Student: The target is the C-type lysozyme inhibitor domain-containing protein from Vibrio nereis: MNSKWLTVGALASFVVGCAQSQHKTEYLTYHCEAEKSFEVAYFPEKESAILRVSGQPYPLIQVPSGSGARYILDDKTTAENAITLYTKGNEARLELEQSVYKNCKTD

The starting minibinder is: NNSSEAYPSAEVRDMIQYMIDFIGLRINEDEDPEYTLALIEAFELLLRRLGLEDYLQDAGWLREDYEKKFGQQ

The two are predicted to dock like this:
């Protein structure tokens, strides 16, 4: 009569939880001057983002900024291509290989 | 006209970033609002004199933070 410890059903839900950490990546599209655009997926818990421009992804890390947010290329060595994304609210500016994407806004 | 003509040197960009960070820190730390506003205005003047118009966007963001923090126009 003391076999009530057998809660056989309790274990299954724990294992399925591993797949829940794989969520869909949501990209915001920024539209800029001169009909330029780029997409960004933000990962606030990791203080990081993925920039996508012309189909090319660039991993970014967030760095301290006096206003808004600033992201730079996630490069553990020296980064020779300066990639900096500045954001605030719906607005952004992107510096990519000395090109500047200006007055960028997301819907 | 090419975007490379407007791209400032690394030294200039570092100086601009230092100014943004310094002013932002003063806003966040609730530092003297009259002095902080004067710093923002001086920063804007400097950017215009140096032809660094792209960075006026950052100065505008600092003004937004200033106004939200201190409630002044």

None of these binders has been made or tested, so structures and outcomes alike are predictions.

What does I20H do in the binder's first helix?

Tutor: The start has no reliable placement on the target, so I20's partners are unknown. With the edit, predicted binding is stronger, and this design becomes the parent. H20 rests against the target's G66 and S67 and hydrogen-bonds to the G66 backbone. A polar ring probably suits this loop better than isoleucine, which cannot make that bond.

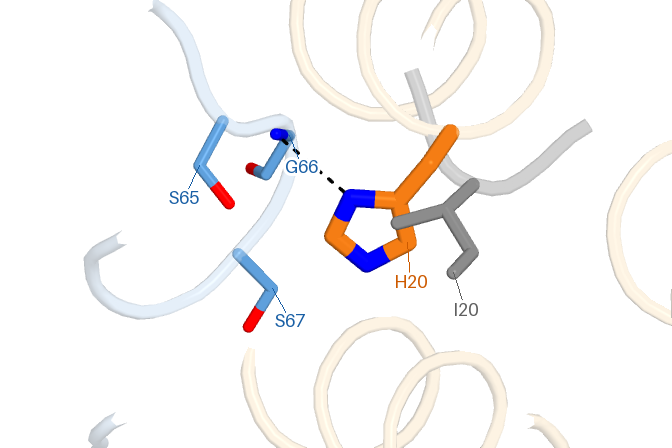
I20H beside target S65, G66 and S67, with the old side chain gray, the new one orange and target residues blue. In every panel, a dashed line is a polar contact in that particular model; the description keeps to bonds found in a majority of the models.

Student: What about Y7L/Q57F? Binder loop residue Y7 touches target E95 and Q98, and Q57, in helix 3, hydrogen-bonds to target R93.

Tutor: Predicted binding is much stronger, so both edits are kept. L7 contacts target E95 and V100, and F57 lies against Y86 and R93, plausibly adding nonpolar burial. Binder R13, Q17 and D21 gain polar links to target E95, Y86 and R70 respectively, although H20's bond to G66 and binder D58's salt bridge to R93 go. Neither edit can take sole credit.

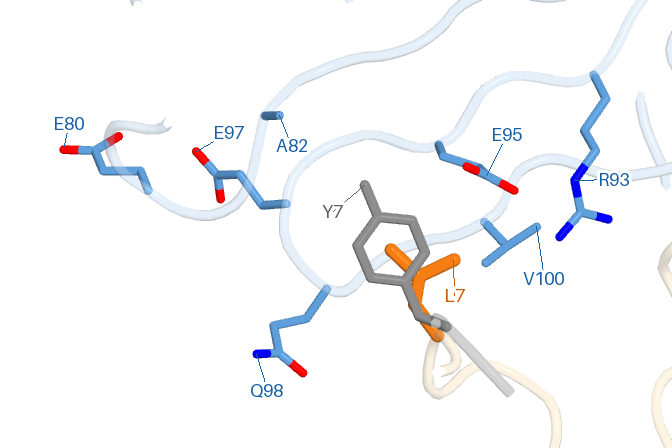
Y7L among target R93, E95, Q98 and V100.

Student: And Q17L? In helix 1, Q17 touches target R70 and hydrogen-bonds to Y86.

Tutor: This is expected to reduce affinity sharply, and the parent stays. Leucine still touches Y86 but cannot hydrogen-bond to it, and binder H20, Y55 and F57 lose contacts. Despite new polar links elsewhere, the amide appears important for seating the helix.

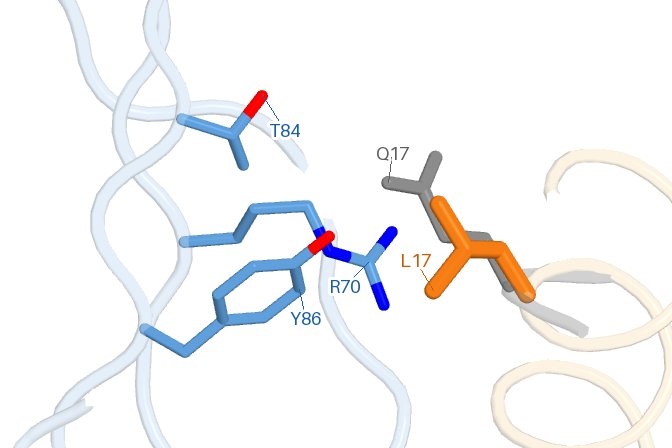
Q17L with target R70, T84 and Y86.

Student: In helix 3, D54 forms salt bridges with target R93 and K102. What happens with D54S?

Tutor: Predicted binding is much weaker, and the binder loses its well-defined placement. This parent seems to depend on a negative charge between those basic residues, so it keeps D54.

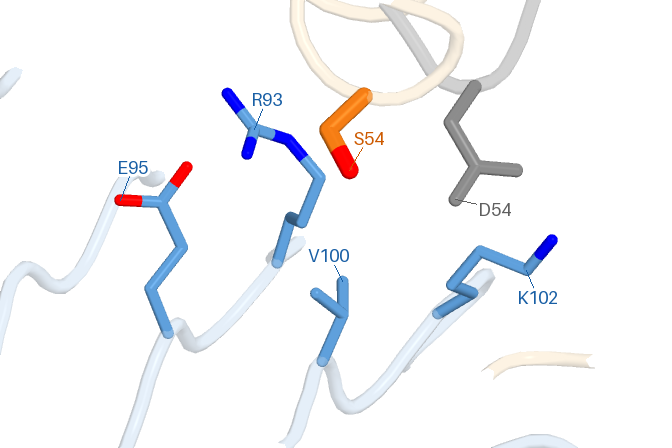
D54S near target R93 and K102.

Student: How does E5I/L7F fare? Binder E5 grazes target Q98 and V100, while L7 sits against E95 and V100.

Tutor: The pair is rejected, with far weaker predicted binding. I5 finds no lasting partner. F7 retains leucine's contacts and adds Q98, but binder Y55 stops resting against target E95. The larger ring may disturb that patch, though either edit could be responsible.

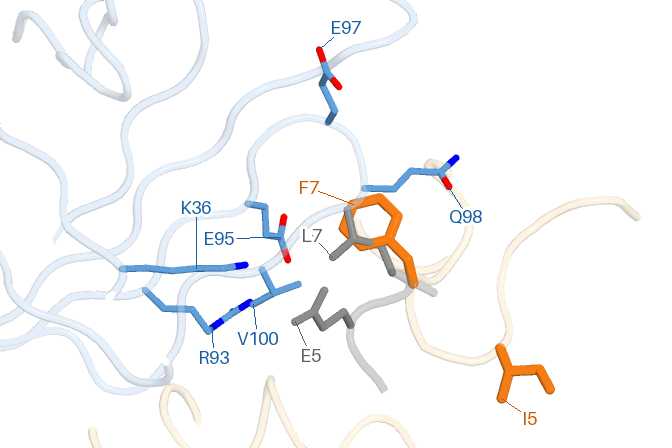
L7F and E5I near target E95, Q98 and V100.

Student: And L7I/Q17K/G24K? L7 meets target E95 and V100, Q17 meets R70 and Y86, and G24, in helix 1, just brushes G66.

Tutor: Expected affinity falls steeply, with no dependable binding arrangement, so the parent stands. Lysine at 17 might be repelled by target R70, and lysine at 24 might crowd the loop, but the effects cannot be separated.

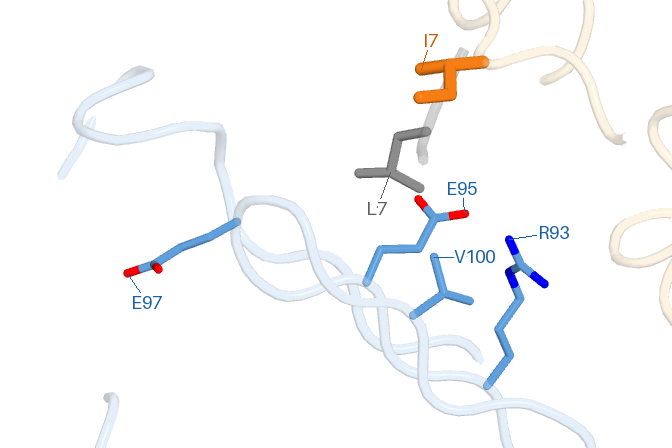
L7I laid onto the parent's pose, near target E95 and V100.

Student: What of D58E/W61R/D65V in helix 3? D58 has no persistent partner. W61 lies against target Y86, T87, K88 and E91, with backbone hydrogen bonds to S67 and K88. D65 hydrogen-bonds to S67 and pairs with K88.

Tutor: Predicted binding is far weaker and the placement becomes uncertain, so none is kept. Removing a broad aromatic surface and an acid, while adding positive charge near target K88, is a plausible combined cause.

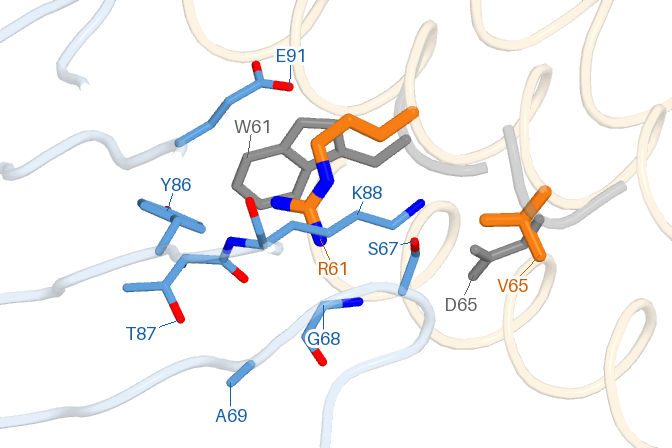
W61R and D65V laid onto the parent's pose, near target S67, Y86, T87, K88 and E91.

Student: How about E5D/R13K/D14A? E5 skims target Q98 and V100. In helix 1, R13 forms a salt bridge with target E95, and D14 has no steady partner.

Tutor: These edits are expected to enhance affinity, giving a new parent. D5 pairs with target K102, and K13 keeps the E95 bridge while hydrogen-bonding to T84. A14 stays unengaged, and binder L7 adds contact with Q98. The added polar links may explain the shared gain.

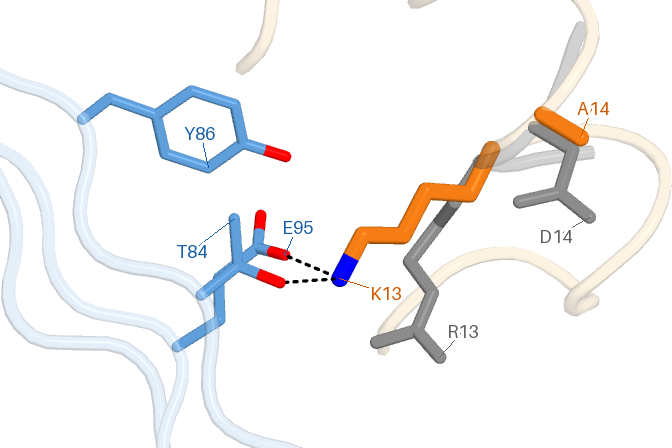
R13K and D14A near target T84, Y86 and E95.

Student: Y55, in helix 3, touches target E95 and hydrogen-bonds to it. What does Y55F do?

Tutor: It makes predicted binding much weaker, so tyrosine stays. F55 only grazes target Y86, R93 and E95, and binder H20 loses its bond to the S67 backbone. Since only a hydroxyl is removed, its link to E95 probably holds the ring in place.

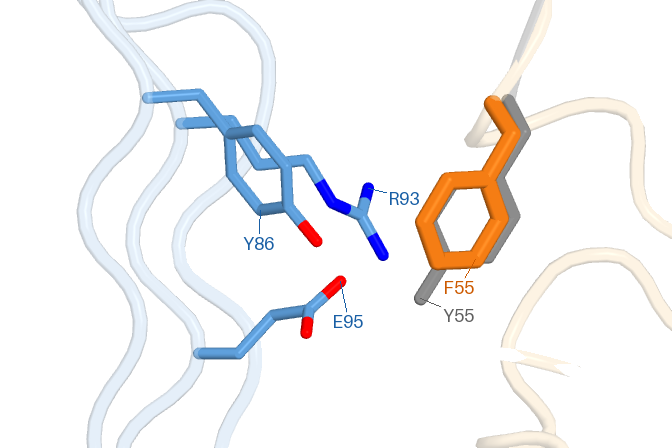
Y55F with target Y86, R93 and E95.

Student: And D21Y/G24L/F57Y? Binder D21 touches target S65, hydrogen-bonds to the G66 backbone and pairs with R70. G24 brushes G66, and F57 lies against Y86 and R93.

Tutor: A large drop in affinity is predicted, with no trustworthy placement, and the parent is unchanged. Losing the acid and adding bulk beside the target loop are likely contributors, while F57Y's own effect is unknown.

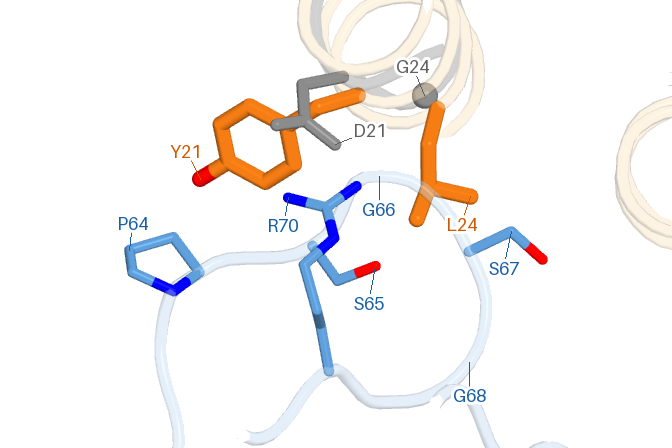
D21Y and G24L laid onto the parent's pose, beside target S65, G66 and R70.

Student: What about K13R/H20R/F57E/D58L? K13 engages target T84 and E95, H20 meets G66 and S67, F57 covers Y86 and R93, and D58 grazes Y86.

Tutor: Predicted binding is weaker, so the set is dropped. R13 hardly reaches E95, and E57 replaces an aromatic contact with negative charge near target E91. These changes, with the loss of binder D54's bridge to K102, may outweigh R20's hydrogen bonds to S65 and S67 and L58's contact with Y86 and R93.

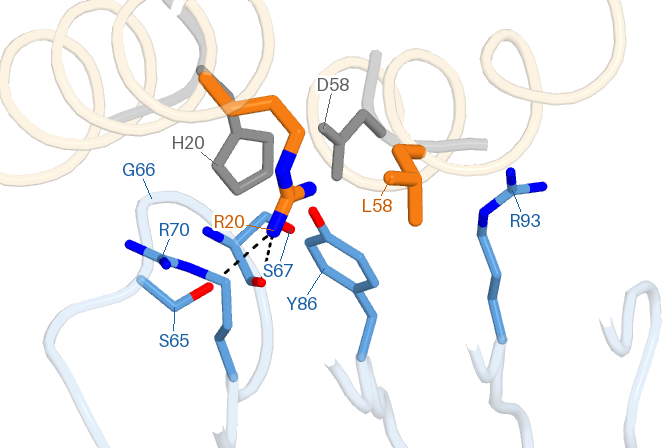
H20R and D58L near target S65, S67, Y86 and R93.

Student: And A10P/N28R/F43L/D58L? Binder A10 and F43, in helices 1 and 2, lack steady partners. N28, in helix 1, skims target G66, and D58 skims Y86.

Tutor: Here predicted binding is stronger, and the design becomes the parent. R28 hydrogen-bonds to the G66 backbone, L58 settles against Y86, and binder W61 adds contact with S67. P10 grazes target E80, while L43 stays unengaged. Arginine's reach and leucine's fit against the ring may both help, but neither is tested alone.

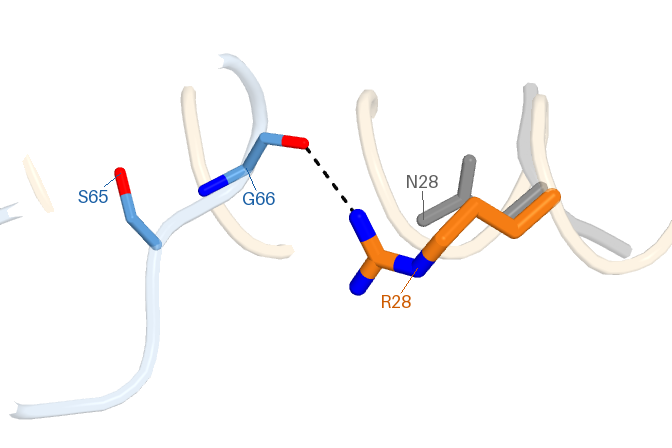
N28R beside target S65 and G66.

Student: What does D54S do in this parent, where D54 touches and pairs with target K102?

Tutor: Predicted binding is about the same, and the parent is retained. S54 hydrogen-bonds to target R93, through both side chain and backbone. Those bonds, or support from the edits kept since, may offset the lost charge. The cost of D54S evidently depends on its background.

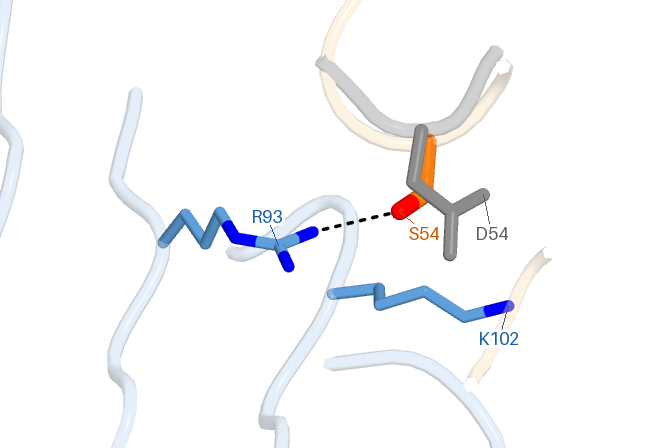
D54S with target R93 and K102.

Student: And D21E, given D21's contacts with target S65, G66 and R70?

Tutor: Expected affinity hardly changes, so D21 stays. E21 keeps the R70 salt bridge and touches P64 and S65, but lacks the G66 bond. Binder Q17 gains a hydrogen bond to R70. The charge seems to matter more than side-chain length.

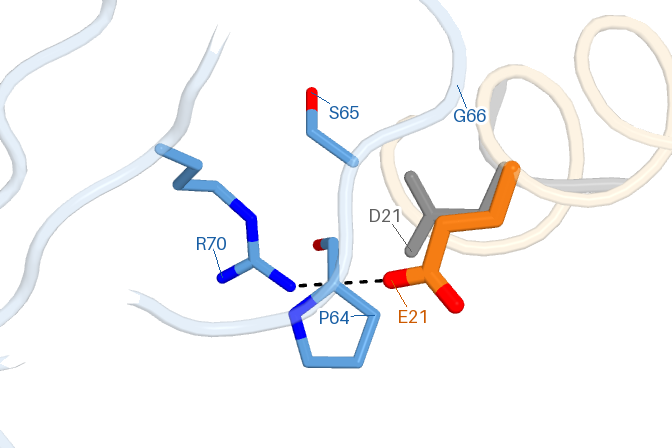
D21E with target P64, S65, G66 and R70.

Student: How does L7A/K13L do? L7 contacts target E95, Q98 and V100, and K13 bonds to T84 and E95.

Tutor: The pair is expected to reduce affinity and is not kept. A7 loses steady contact, L13 merely grazes target Y86, and binder D21's bridge to R70 disappears. Alanine is probably too short for its patch, and leucine cannot replace lysine's polar bonds.

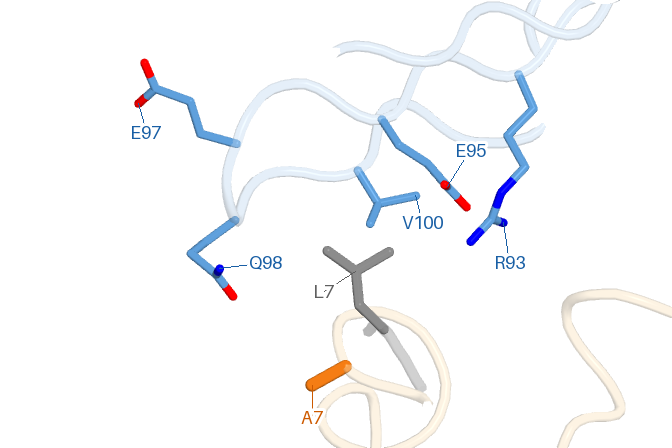
L7A near target E95, Q98 and V100.

Student: What about A6L/R28Q/L62I/E64S? Loop residue A6 has no regular partner, and R28 bonds to target G66. In helix 3, L62 touches target S67, and E64 pairs with K88 while lying near the like-charged E91.

Tutor: Predicted binding is weaker, leaving the parent in place. L6 and Q28 make no lasting contact, I62 touches G66 and S67, and S64 only brushes K88. Losing the hydrogen bond and salt bridge may cost more than relief from E91 repulsion returns.

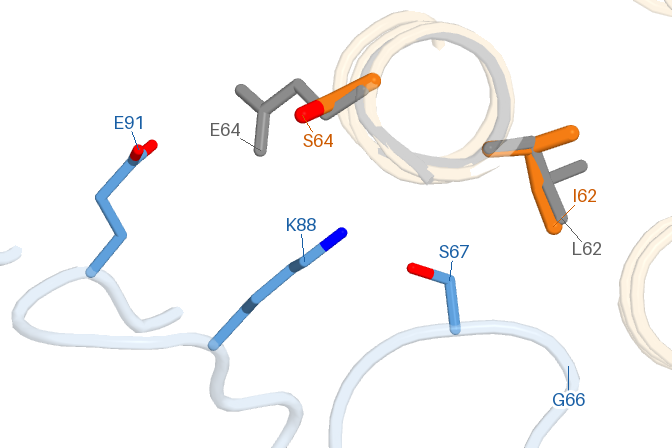
L62I and E64S near target G66, S67, K88 and E91.

Student: And A6V, at that same unengaged loop position?

Tutor: Predicted binding is essentially unchanged, and A6 stays. Valine finds no steady partner either, which probably explains the indifference.

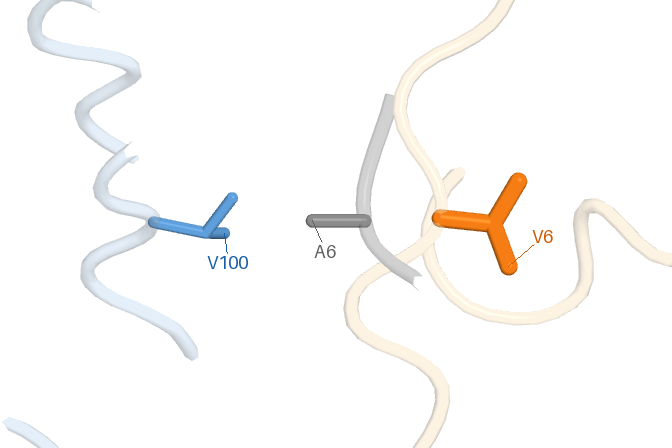
A6V with target V100.

Student: What does G24K do by itself, where glycine brushes target G66?

Tutor: It is expected to reduce affinity greatly and is rejected. K24 presses against G66, and binder W61 gains contact with G68. However, binder D21 loses S65 and R70, and R28 loses its G66 bond. The long side chain seems to displace its neighbors from the loop.

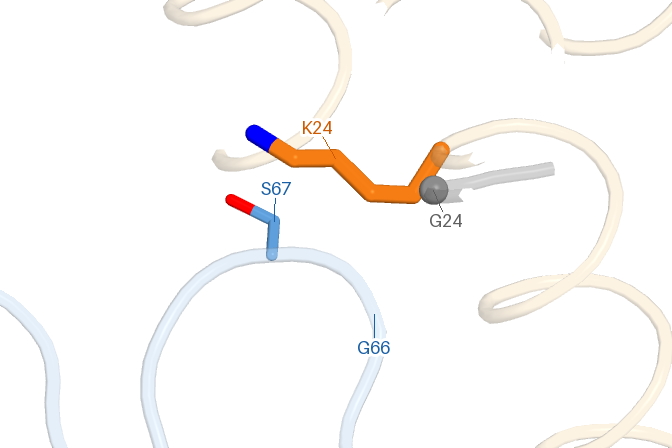
G24K beside target G66 and S67.

Student: Which design is best overall, and what does this target want?

Tutor: The best is the parent formed by A10P/N28R/F43L/D58L, which also carries I20H, Y7L/Q57F and E5D/R13K/D14A. Its modelled interface is well defined, and its predicted binding is much stronger than the start's.

Its sequence is: NNSSDALPSPEVKAMIQYMHDFIGLRIREDEDPEYTLALIEALELLLRRLGLEDYLFLAGWLREDYEKKFGQQ

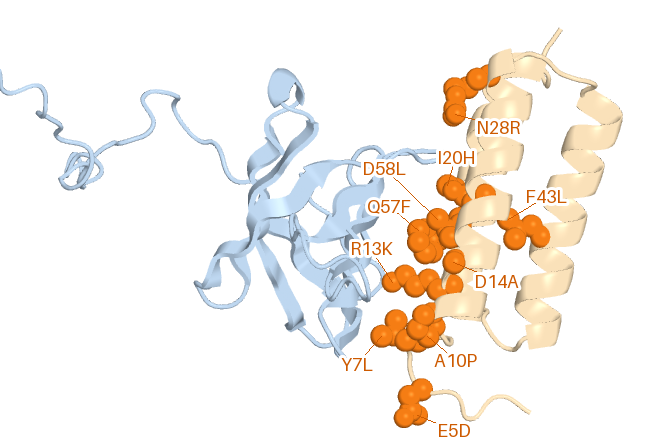
The final complex, with the target pale blue, the binder pale orange and side chains that differ from the start as orange spheres.

Along the target's S65–S67 loop and R70, the predictions favor hydrogen-bonding H20 and R28 on the binder, an acid at 21 and glycine at 24. Around target Y86, they favor binder Q17's amide and the nonpolar surfaces of F57, L58 and W61. Target E95 suits binder Y55's hydroxyl and K13's positive charge, with L7 covering nearby V100. Binder E64 and D65 complement target K88, and D54 complements K102, though serine can substitute in the later background.

The predictions argue most clearly against leucine at 17, phenylalanine at 55 and lysine at 24. Evidence from combined edits is less certain, but it also discourages resizing L7, placing an acid at 57 near target E91, and removing W61 or the acids facing target K88.